The target is the small subunit of 3-isopropylmalate dehydratase from Pollutimonas bauzanensis, an enzyme of leucine biosynthesis, and the chain shown may be one domain of it.

Target sequence: MTRLGDSISGDTILPSRHSFLPGPEMAEQVLSELGAEVNRRVRQRPILCAGPAFGYGTGRESPARALAAAGVKALIGGPFARMFYRNAINNGILVVEAPDVYADVEEGSYLRILLADGRIEGLARNWRFAPIPDFVLDVLRAGGLIGYARQRPELLRQGGS

The binder is a minibinder of 63 residues, built mainly from helices.

Starting binder sequence: GPFSFKEWLKGMEEFLVEFFKDLGEYGFAALVNFFIKLFDIKDEEDKKALTSYLKKYYDEANQ

Predicted starting complex, target first:
């Protein structure tokens, strides 16, 4: 996993000037404000641990889209900014509120997320996290809200019987 | 569901444009219905508010 710091703003995740980049170019820019090596680590180790307020300061969707374009699968730690949390789920990124995990791990630590069990496994320790609502799980399994809509054509019908 | 549509729609503008672009084979009414069913919206005034809010971003996606 890649360890990030505390209070990383949405603008630090992706500056607003990059909000309209295509996905591959957006992936090259995500978290590069923290240094080019941070971007490379995130793209190689797509489980991120972050401190409080990750994603704060903007409601823009593009920071979460940029993380997804970079291949980020999960964010662990928090508490996360509320609009960022929703935008991450909409883009198929698992978000786990687990400040105790963030407090315990170091850069490069091995983590395995057992989503059905509500557990995170490390080499020397396990942690538990609060149950994820079924709706959120369904969206995540579909790869985000767009994928969810495509897999549920009954939700796209207007009225009727 | 676990999220109110008013809370979910706050700050979703960029996502909604991409949503409508990606699902462009569906008509506006069908895409509005997706959100109505997703949020289990029953109140007719709320349905009208949702429709008006989404129309702006649907039009933007098709420009």
């Amino acid at each position: 996993m890649t360890r990030l710091g505390d209070s990383i703003s949405g603008d630090t995740i992706l500056p607003s000037r990059h909000s309209f980049l295509p996905g591959p170019e957006m992936a090259e820019q995500v978290l590069s404000e923290l240094g080019a090596e941070v971007n490379r680590r995130v793209r190689q180790r797509p489980i991120l641990c972050a401190g409080p307020a990750f994603g704060y300061g903007t409601g823009r969707e593009s920071p979460a889209r940029a993380l997804a374009a970079a291949g980020v699968k999960a964010l662990i730690g928090g508490p996360f900014a509320r609009m960022f949390y929703r935008n991450a789920i909409n883009n198929g990124i698992l978000v786990v509120e687990a400040p105790d995990v963030y407090a315990d791990v170091e850069e490069g630590s091995y983590l395995r997320i057992l989503l059905a069990d509500g557990r995170i496994e490390g080499l020397a320790r396990n942690w538990r996290f609060a149950p994820i609502p079924d709706f959120v799980l369904d969206v995540l399994r579909a790869g985000g809200l767009i994928g969810y809509a495509r897999q549920r054509p009954e939700l796209l019908r207007q009225g009727g019987s | 569901g676990p999220f109110s549509f008013k809370e979910w729609l706050k700050g979703m503008e960029e996502f909604l444009v991409e949503f409508f672009k990606d699902l462009g084979e569906y008509g506006f009414a069908a895409l509005v219905n997706f959100f109505i069913k997703l949020f289990d919206i029953k109140d007719e005034e709320d349905k009208k508010a949702l429709t008006s809010y989404l129309k702006k971003y649907y039009d933007e996606a098709n420009q």

In the modelled complex, the first three helices of the binder lie over a mixed surface of the target. Greasy residues such as Ile89, Phe135, Leu145, Ile146 and Leu155 sit there among arginines, including Arg60, Arg86 and Arg150. On the binder, Trp8 in helix 1 packs on Arg86, Asn90 and Phe135. Phe15 and Phe19 in helix 2 reach toward Leu145 and Ile146, and Phe34 in helix 3 covers Leu155 and Leu156. Every structure and every verdict on binding here is computed; no laboratory measurement of affinity supports them. Each variant below is compared with the parent sequence, meaning the best design so far, and replaces it only if predicted to bind better.

Asp22, in helix 2 of the binder, packs on the target's Ile146, forms a salt bridge with Arg150 and also hydrogen-bonds to Arg150 through its own backbone. True or false: Asp22Ala would boost the binder's predicted affinity for the target.

True; predicted affinity goes up, and Asp22Ala joins the parent sequence. Ala22 keeps the packing on Ile146 and the backbone bond to Arg150, but the salt bridge is gone, and so is a second one from the binder's Glu25 to the same arginine. On paper these are losses, so the contacts don't explain the gain.

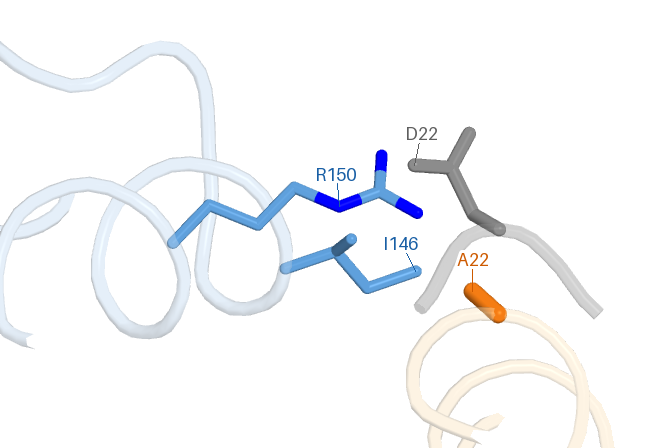
Close-up of Asp22Ala, with the old side chain in gray, the new one in orange and the target's Ile146 and Arg150 in blue. Dashes in these pictures mark polar contacts in a single prediction; the discussion ignores those that don't recur across predictions.

The next variant carries two mutations, Trp8Phe and Glu14Lys. In the parent sequence, Trp8 packs on the target's Arg86, Ile89, Asn90 and Phe135 and hydrogen-bonds with Asn90, while its backbone bonds to Arg86. Glu14, in helix 2, lies against Arg60, and its side chain bonds to the backbone of Glu61. Evaluate the pair: predicted to make a better binder, a worse binder, or an equivalent one?

A worse binder, by prediction, so the parent sequence stays. The model doesn't place this variant reliably, so its new contacts can't be read. Lysine would put a positive charge near Arg60, and phenylalanine is smaller than tryptophan and has no polar group. Either change could plausibly do harm, and this variant can't divide the blame.

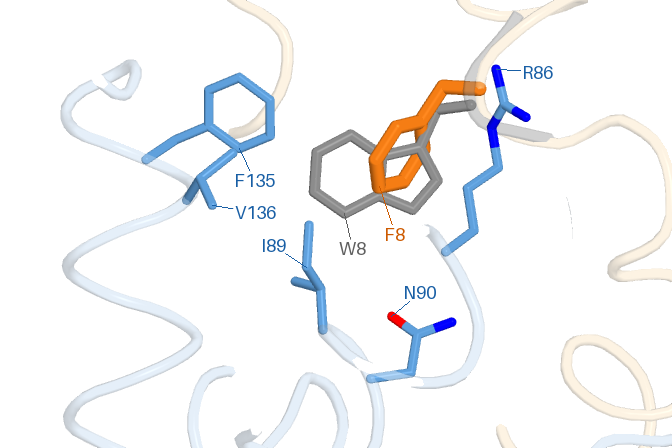
Close-up of Trp8Phe, with the target's Arg86, Ile89, Asn90, Phe135 and Val136 drawn.

Phe5 sits in helix 1 of the binder and makes no lasting contact with the target. Would the Phe5Trp variant hurt the binder's predicted grip on the target?

No, it is predicted to improve it by a large margin, and Phe5Trp is carried forward. Trp5 doesn't touch the target either. The changes appear at its neighbors: Trp8 now also packs on the target's Tyr85, and Met12 on Met83 and Arg86. The larger aromatic ring may help to settle this end of the binder, though that is only an inference from contacts made by other residues.

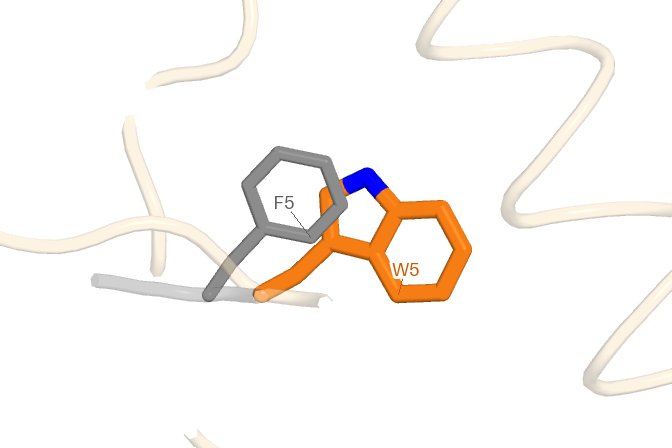
Close-up of Phe5Trp, where no target residue lies close enough to be drawn.

Trp8 now packs on the target's Tyr85, Arg86, Ile89, Phe135 and Val136, and hydrogen-bonds with Asn90. Does Trp8Arg hurt the binder's predicted binding?

Yes, it is predicted to hurt binding badly, and the mutation is dropped. Arg8 is left with a single bond, from its backbone to Arg86, and all of the tryptophan's packing disappears. The likely reason is that a charged side chain replaces a broad aromatic one, and does so beside an arginine of the target.

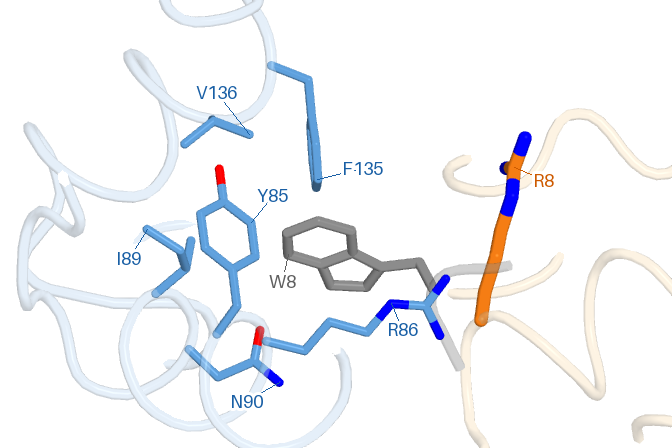
Close-up of Trp8Arg, with the target's Tyr85, Arg86, Ile89, Asn90, Phe135 and Val136 drawn.

Phe15, in helix 2 of the binder, packs on the target's Glu61, Asn90 and Leu145. True or false: Phe15Gln would boost the binder's predicted affinity for the target.

False; predicted affinity goes down sharply, and the parent sequence is unchanged. Gln15 still packs on Glu61 and gains a hydrogen bond to Asn87, but it loses Asn90 and Leu145. One new polar contact apparently doesn't make up for the lost greasy, aromatic surface.

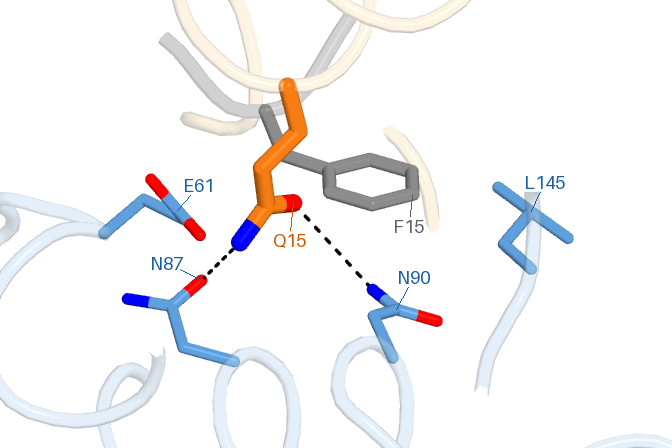
Close-up of Phe15Gln, with the target's Glu61, Asn87, Asn90 and Leu145 drawn.

Now two phenylalanines of helix 2 change together: Phe15Asn and Phe19Gln. Phe15 has the contacts just described, and Phe19 packs on the target's Leu145, Ile146 and Ala149. Evaluate the double variant: predicted better, worse, or equivalent?

Far worse, by prediction, and neither mutation is kept. The modelled position of this variant is too uncertain for its contacts to be described. Two polar side chains facing a largely greasy patch are a likely cause, but the result doesn't show how much each one contributes.

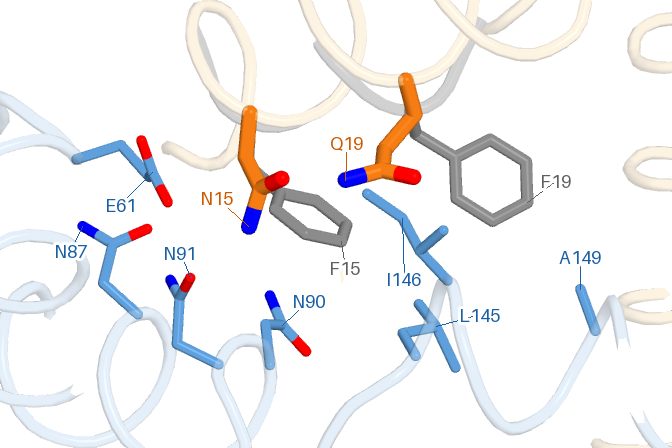
Close-up of Phe15Asn and Phe19Gln, laid onto the earlier design's pose, with target residues including Glu61, Asn90, Leu145, Ile146 and Ala149 drawn.

Trp8Phe returns, this time alone. The tryptophan still packs on Tyr85, Arg86, Ile89, Phe135 and Val136 of the target and bonds with Asn90. Would the Trp8Phe variant hurt the binder's predicted grip?

Yes, it is predicted to weaken binding greatly, so Trp8 stays. Phe8 packs only on Phe135, with a backbone bond to Arg86, and nearby Met12 loses Met83 and Asn87. Phenylalanine is aromatic and greasy too, so the likely shortfall is in size and in the lost hydrogen bond to Asn90.

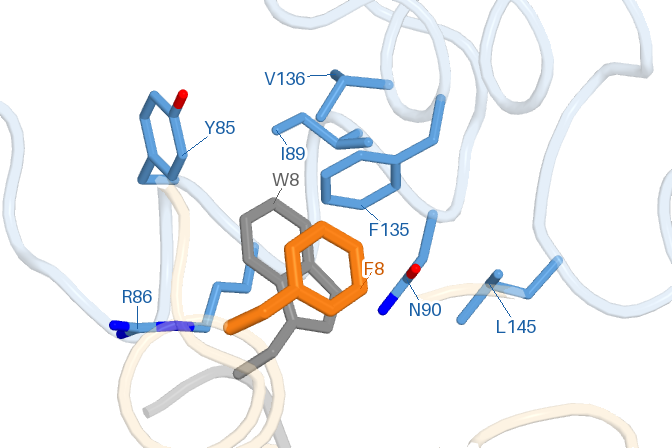
Close-up of Trp8Phe on its own, with target residues including Tyr85, Arg86, Ile89, Asn90 and Phe135 drawn.

Phe19 packs on the target's Leu145, Ile146 and Ala149. Isoleucine is greasy as well, but smaller and not aromatic. Does Phe19Ile hurt the binder's predicted binding?

Yes, it is predicted to hurt binding severely, and the parent sequence keeps Phe19. The model gives no dependable placement for this variant, so the new contacts are unknown. The result suggests that a greasy side chain is not enough here, and that the size or the flat ring of phenylalanine matters.

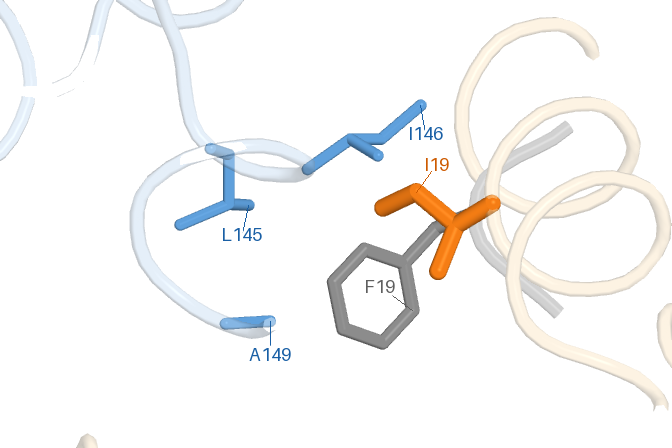
Close-up of Phe19Ile, with the target's Leu145, Ile146 and Ala149 drawn.

Glu14 lies against the target's Arg60, and its side chain bonds to the backbone of Glu61. True or false: Glu14Met would boost the binder's predicted affinity.

False; predicted affinity goes down, and the mutation is not adopted. Met14 makes no lasting contact with the target. Methionine is of similar length but has no charge to offer Arg60, which probably accounts for at least part of the loss.

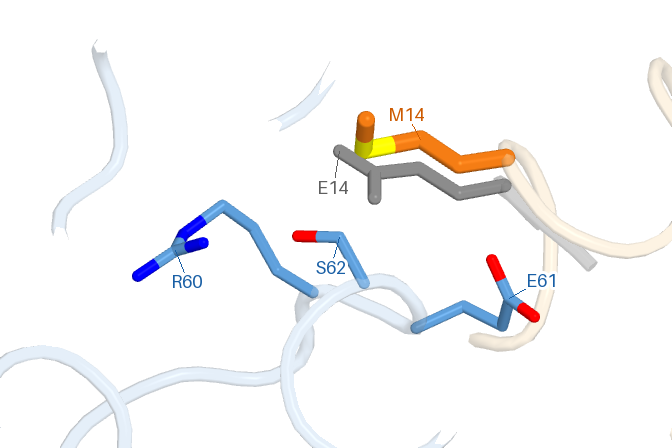
Close-up of Glu14Met, with the target's Arg60, Glu61 and Ser62 drawn.

Another pair: Trp8Tyr and Phe39Met. Trp8 has the broad set of contacts already described, while Phe39, in helix 3, packs on the target's Phe135. Evaluate the variant: predicted better, worse, or equivalent?

Much worse, by prediction, and the parent sequence stands. Tyr8 keeps the bond with Asn90 and adds one from its backbone to Arg86, but of the packing only Phe135 remains. Met39 still packs on Phe135. The smaller ring at position 8 is the likelier culprit, since its contacts shrink most, but the two mutations are not tested apart.

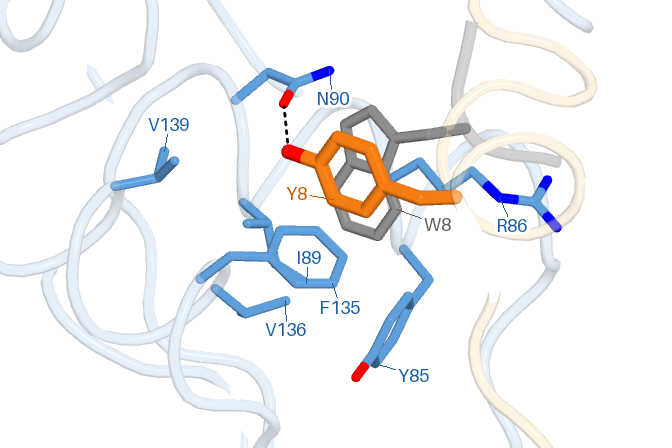
Close-up of Trp8Tyr, with target residues including Tyr85, Arg86, Ile89, Asn90 and Phe135 drawn.

Ala30, in helix 3 of the binder, only grazes the target's Leu155 and Leu156. Would the Ala30Lys variant hurt the binder's predicted grip?

Yes, it is predicted to weaken binding, and Ala30 remains. Lys30 does pack on Leu156, and Lys37 gains bonds to the backbone of Glu154 and Arg157. Against that, Asn33 loses its bond to the backbone of Leu155, and Trp8 loses Tyr85. The tally is mixed; a long, charged side chain beside two leucines may be a poor match.

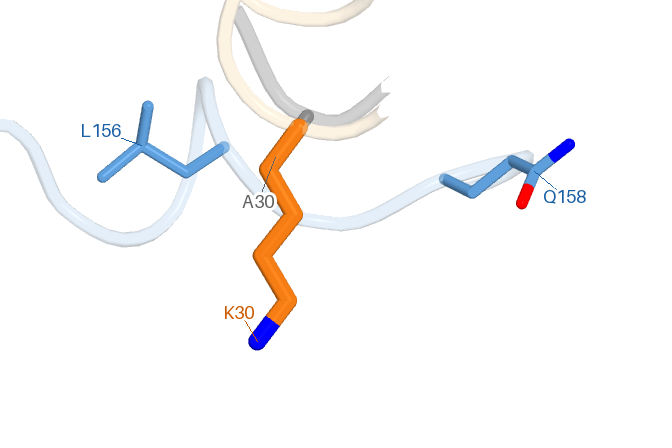
Close-up of Ala30Lys, with the target's Leu156 and Gln158 drawn.

Two mutations near the start of the binder come next: Phe3Ile and Lys10Leu. Phe3, in a loop, packs on the target's Pro133, Phe135 and Val136. Lys10, also in a loop, bonds to Arg86 through its backbone. Does this pair hurt the binder's predicted binding?

No, it is predicted to help, and by a large margin, so both mutations enter the parent sequence. Ile3 keeps only Phe135, while Leu10 keeps the backbone bond. Elsewhere, Trp8 adds a backbone bond to Arg86, and Glu18 now packs on Arg65. Removing a positive charge near Arg86 may help, but the two changes arrive together and neither can claim the gain.

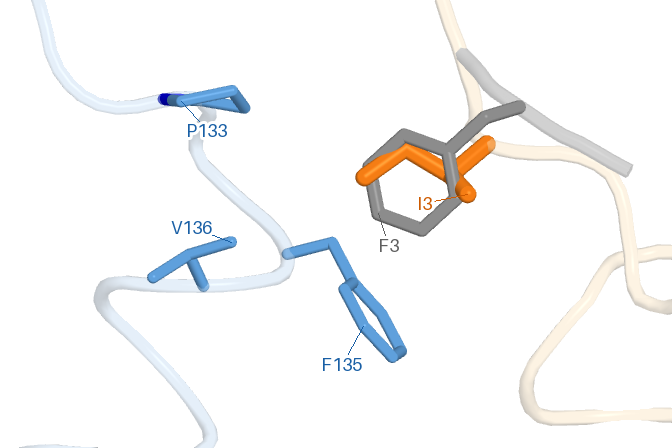
Close-up of Phe3Ile, with the target's Pro133, Phe135 and Val136 drawn.

Glu7Asp is now paired with Trp8Phe. Glu7 touches the target only through a backbone bond to Arg86; Trp8 has its full packing, its bond with Asn90 and its new backbone bond to Arg86. True or false: the pair would boost the binder's predicted affinity.

False; predicted affinity goes down steeply, and neither mutation is kept. Asp7 makes the same backbone bond as before, whereas Phe8 packs on just Asn90 and Phe135. The smaller ring again looks like the probable cause, in line with Trp8Phe alone, though a share from Glu7Asp can't be excluded.

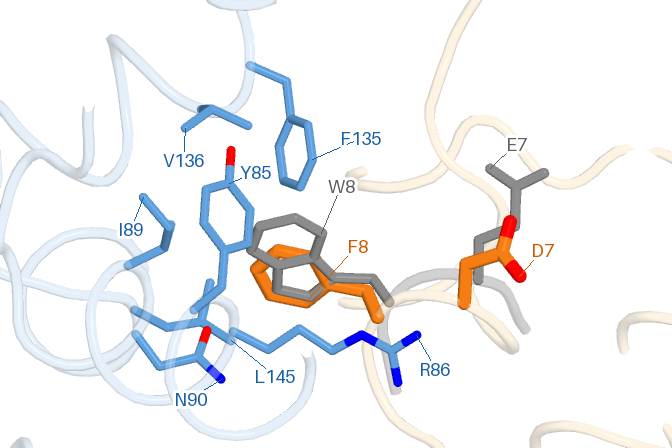
Close-up of Trp8Phe and Glu7Asp, with target residues including Tyr85, Arg86, Ile89, Asn90 and Phe135 drawn.

Leu9, next to Trp8 in helix 1, has only a marginal contact with the target's Arg86. Evaluate Leu9His: predicted better binder, worse binder, or equivalent?

A far worse binder, by prediction, and Leu9 stays. His9 has no lasting contact with the target, but the damage shows next door: Trp8 loses Tyr85, Ile89 and its bond with Asn90. Perhaps a greasy side chain at position 9 helps to keep Trp8 in place, and the more polar histidine does not.

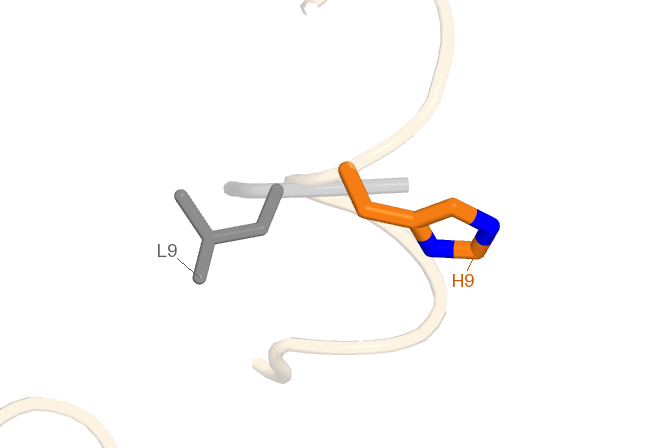
Close-up of Leu9His, where no target residue lies close enough to be drawn.

The same position gets a gentler change, Leu9Val, which is still greasy but smaller than the leucine that grazes Arg86. Would this variant hurt the binder's predicted grip?

Yes, it is predicted to weaken binding, and the parent sequence is kept. Val9 makes no lasting contact with the target, Met12 loses Met83, and Glu18 loses Arg65. The missing bulk is a reasonable suspect, as valine keeps the greasy character.

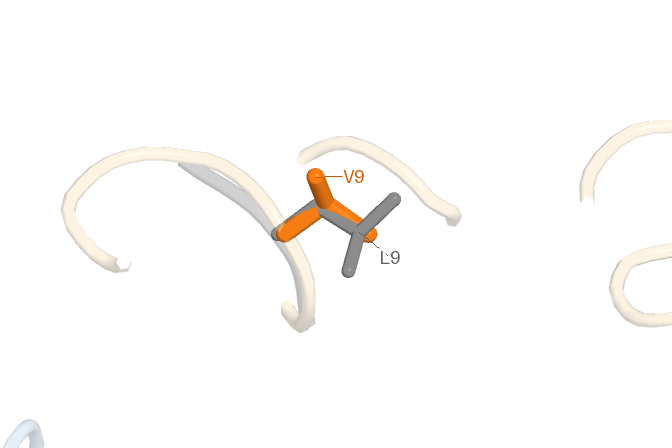
Close-up of Leu9Val, where no target residue lies close enough to be drawn.

Leu10 bonds to the target's Arg86 through its backbone, and its side chain makes no listed contact. Does Leu10Val hurt the binder's predicted binding?

No, predicted binding is essentially unchanged, and Leu10 is retained. Val10 makes the same backbone bond. Since both side chains are greasy and the one contact doesn't depend on them, a level result is unsurprising.

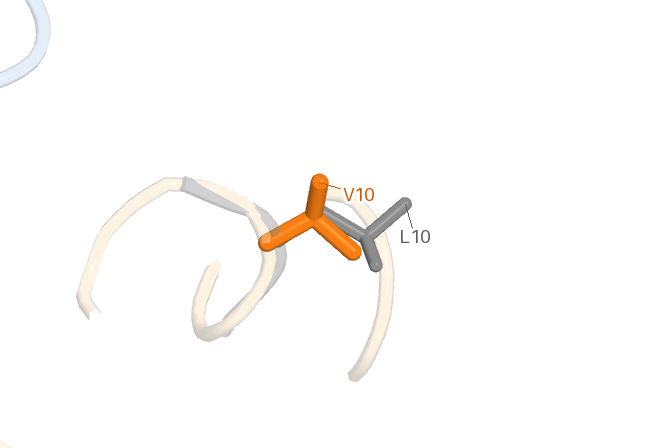
Close-up of Leu10Val, where no target residue lies close enough to be drawn.

The best design overall is therefore the parent sequence that includes Asp22Ala, Phe5Trp, Phe3Ile and Lys10Leu. It is predicted to bind far better than the starting design.

Final binder sequence: GPISWKEWLLGMEEFLVEFFKALGEYGFAALVNFFIKLFDIKDEEDKKALTSYLKKYYDEANQ

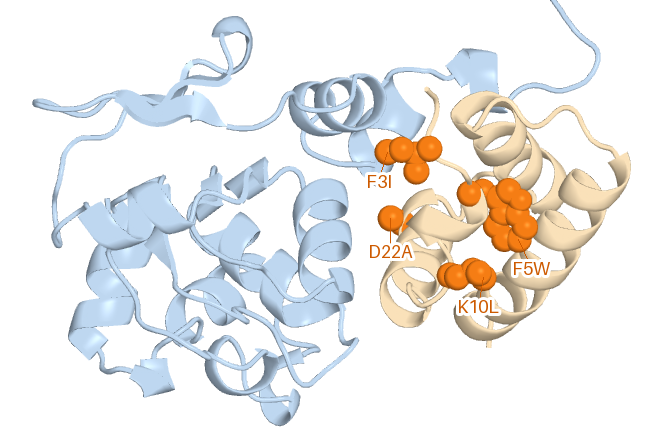
The whole final complex, with the target in pale blue, the binder in pale orange and the side chains that differ from the start shown as orange spheres.

What, then, does this target want from a binder? The predictions favor a large aromatic anchor at position 8, set among Tyr85, Arg86, Ile89, Asn90 and Phe135. Tryptophan is preferred: phenylalanine alone and arginine alone both cost a great deal, and tyrosine fails in company with Phe39Met. Helix 2 should offer phenylalanine at positions 15 and 19, facing Leu145 and its neighbors. Glutamine at 15 and isoleucine at 19 are each predicted to be far worse, so polar side chains are best avoided at 15, and at 19 even a smaller greasy one falls short. Position 14 favors glutamate, near Arg60 and the backbone of Glu61; methionine loses ground, and lysine does so alongside Trp8Phe.

Some positions matter without much contact of their own. Tryptophan is favored over phenylalanine at 5, and leucine over valine or histidine at 9. Position 10 accepts leucine or valine equally, while the benefit of replacing its lysine can't be separated from that of Phe3Ile. Position 30 favors small alanine over lysine. At 22, alanine is favored over aspartate despite the lost salt bridge, a reminder that a charge pair seen in a model need not be worth keeping. In helix 3, Asn33 and Phe34 hold onto the stretch around Leu155 in the final model, but neither is varied here, so their importance is still an open question.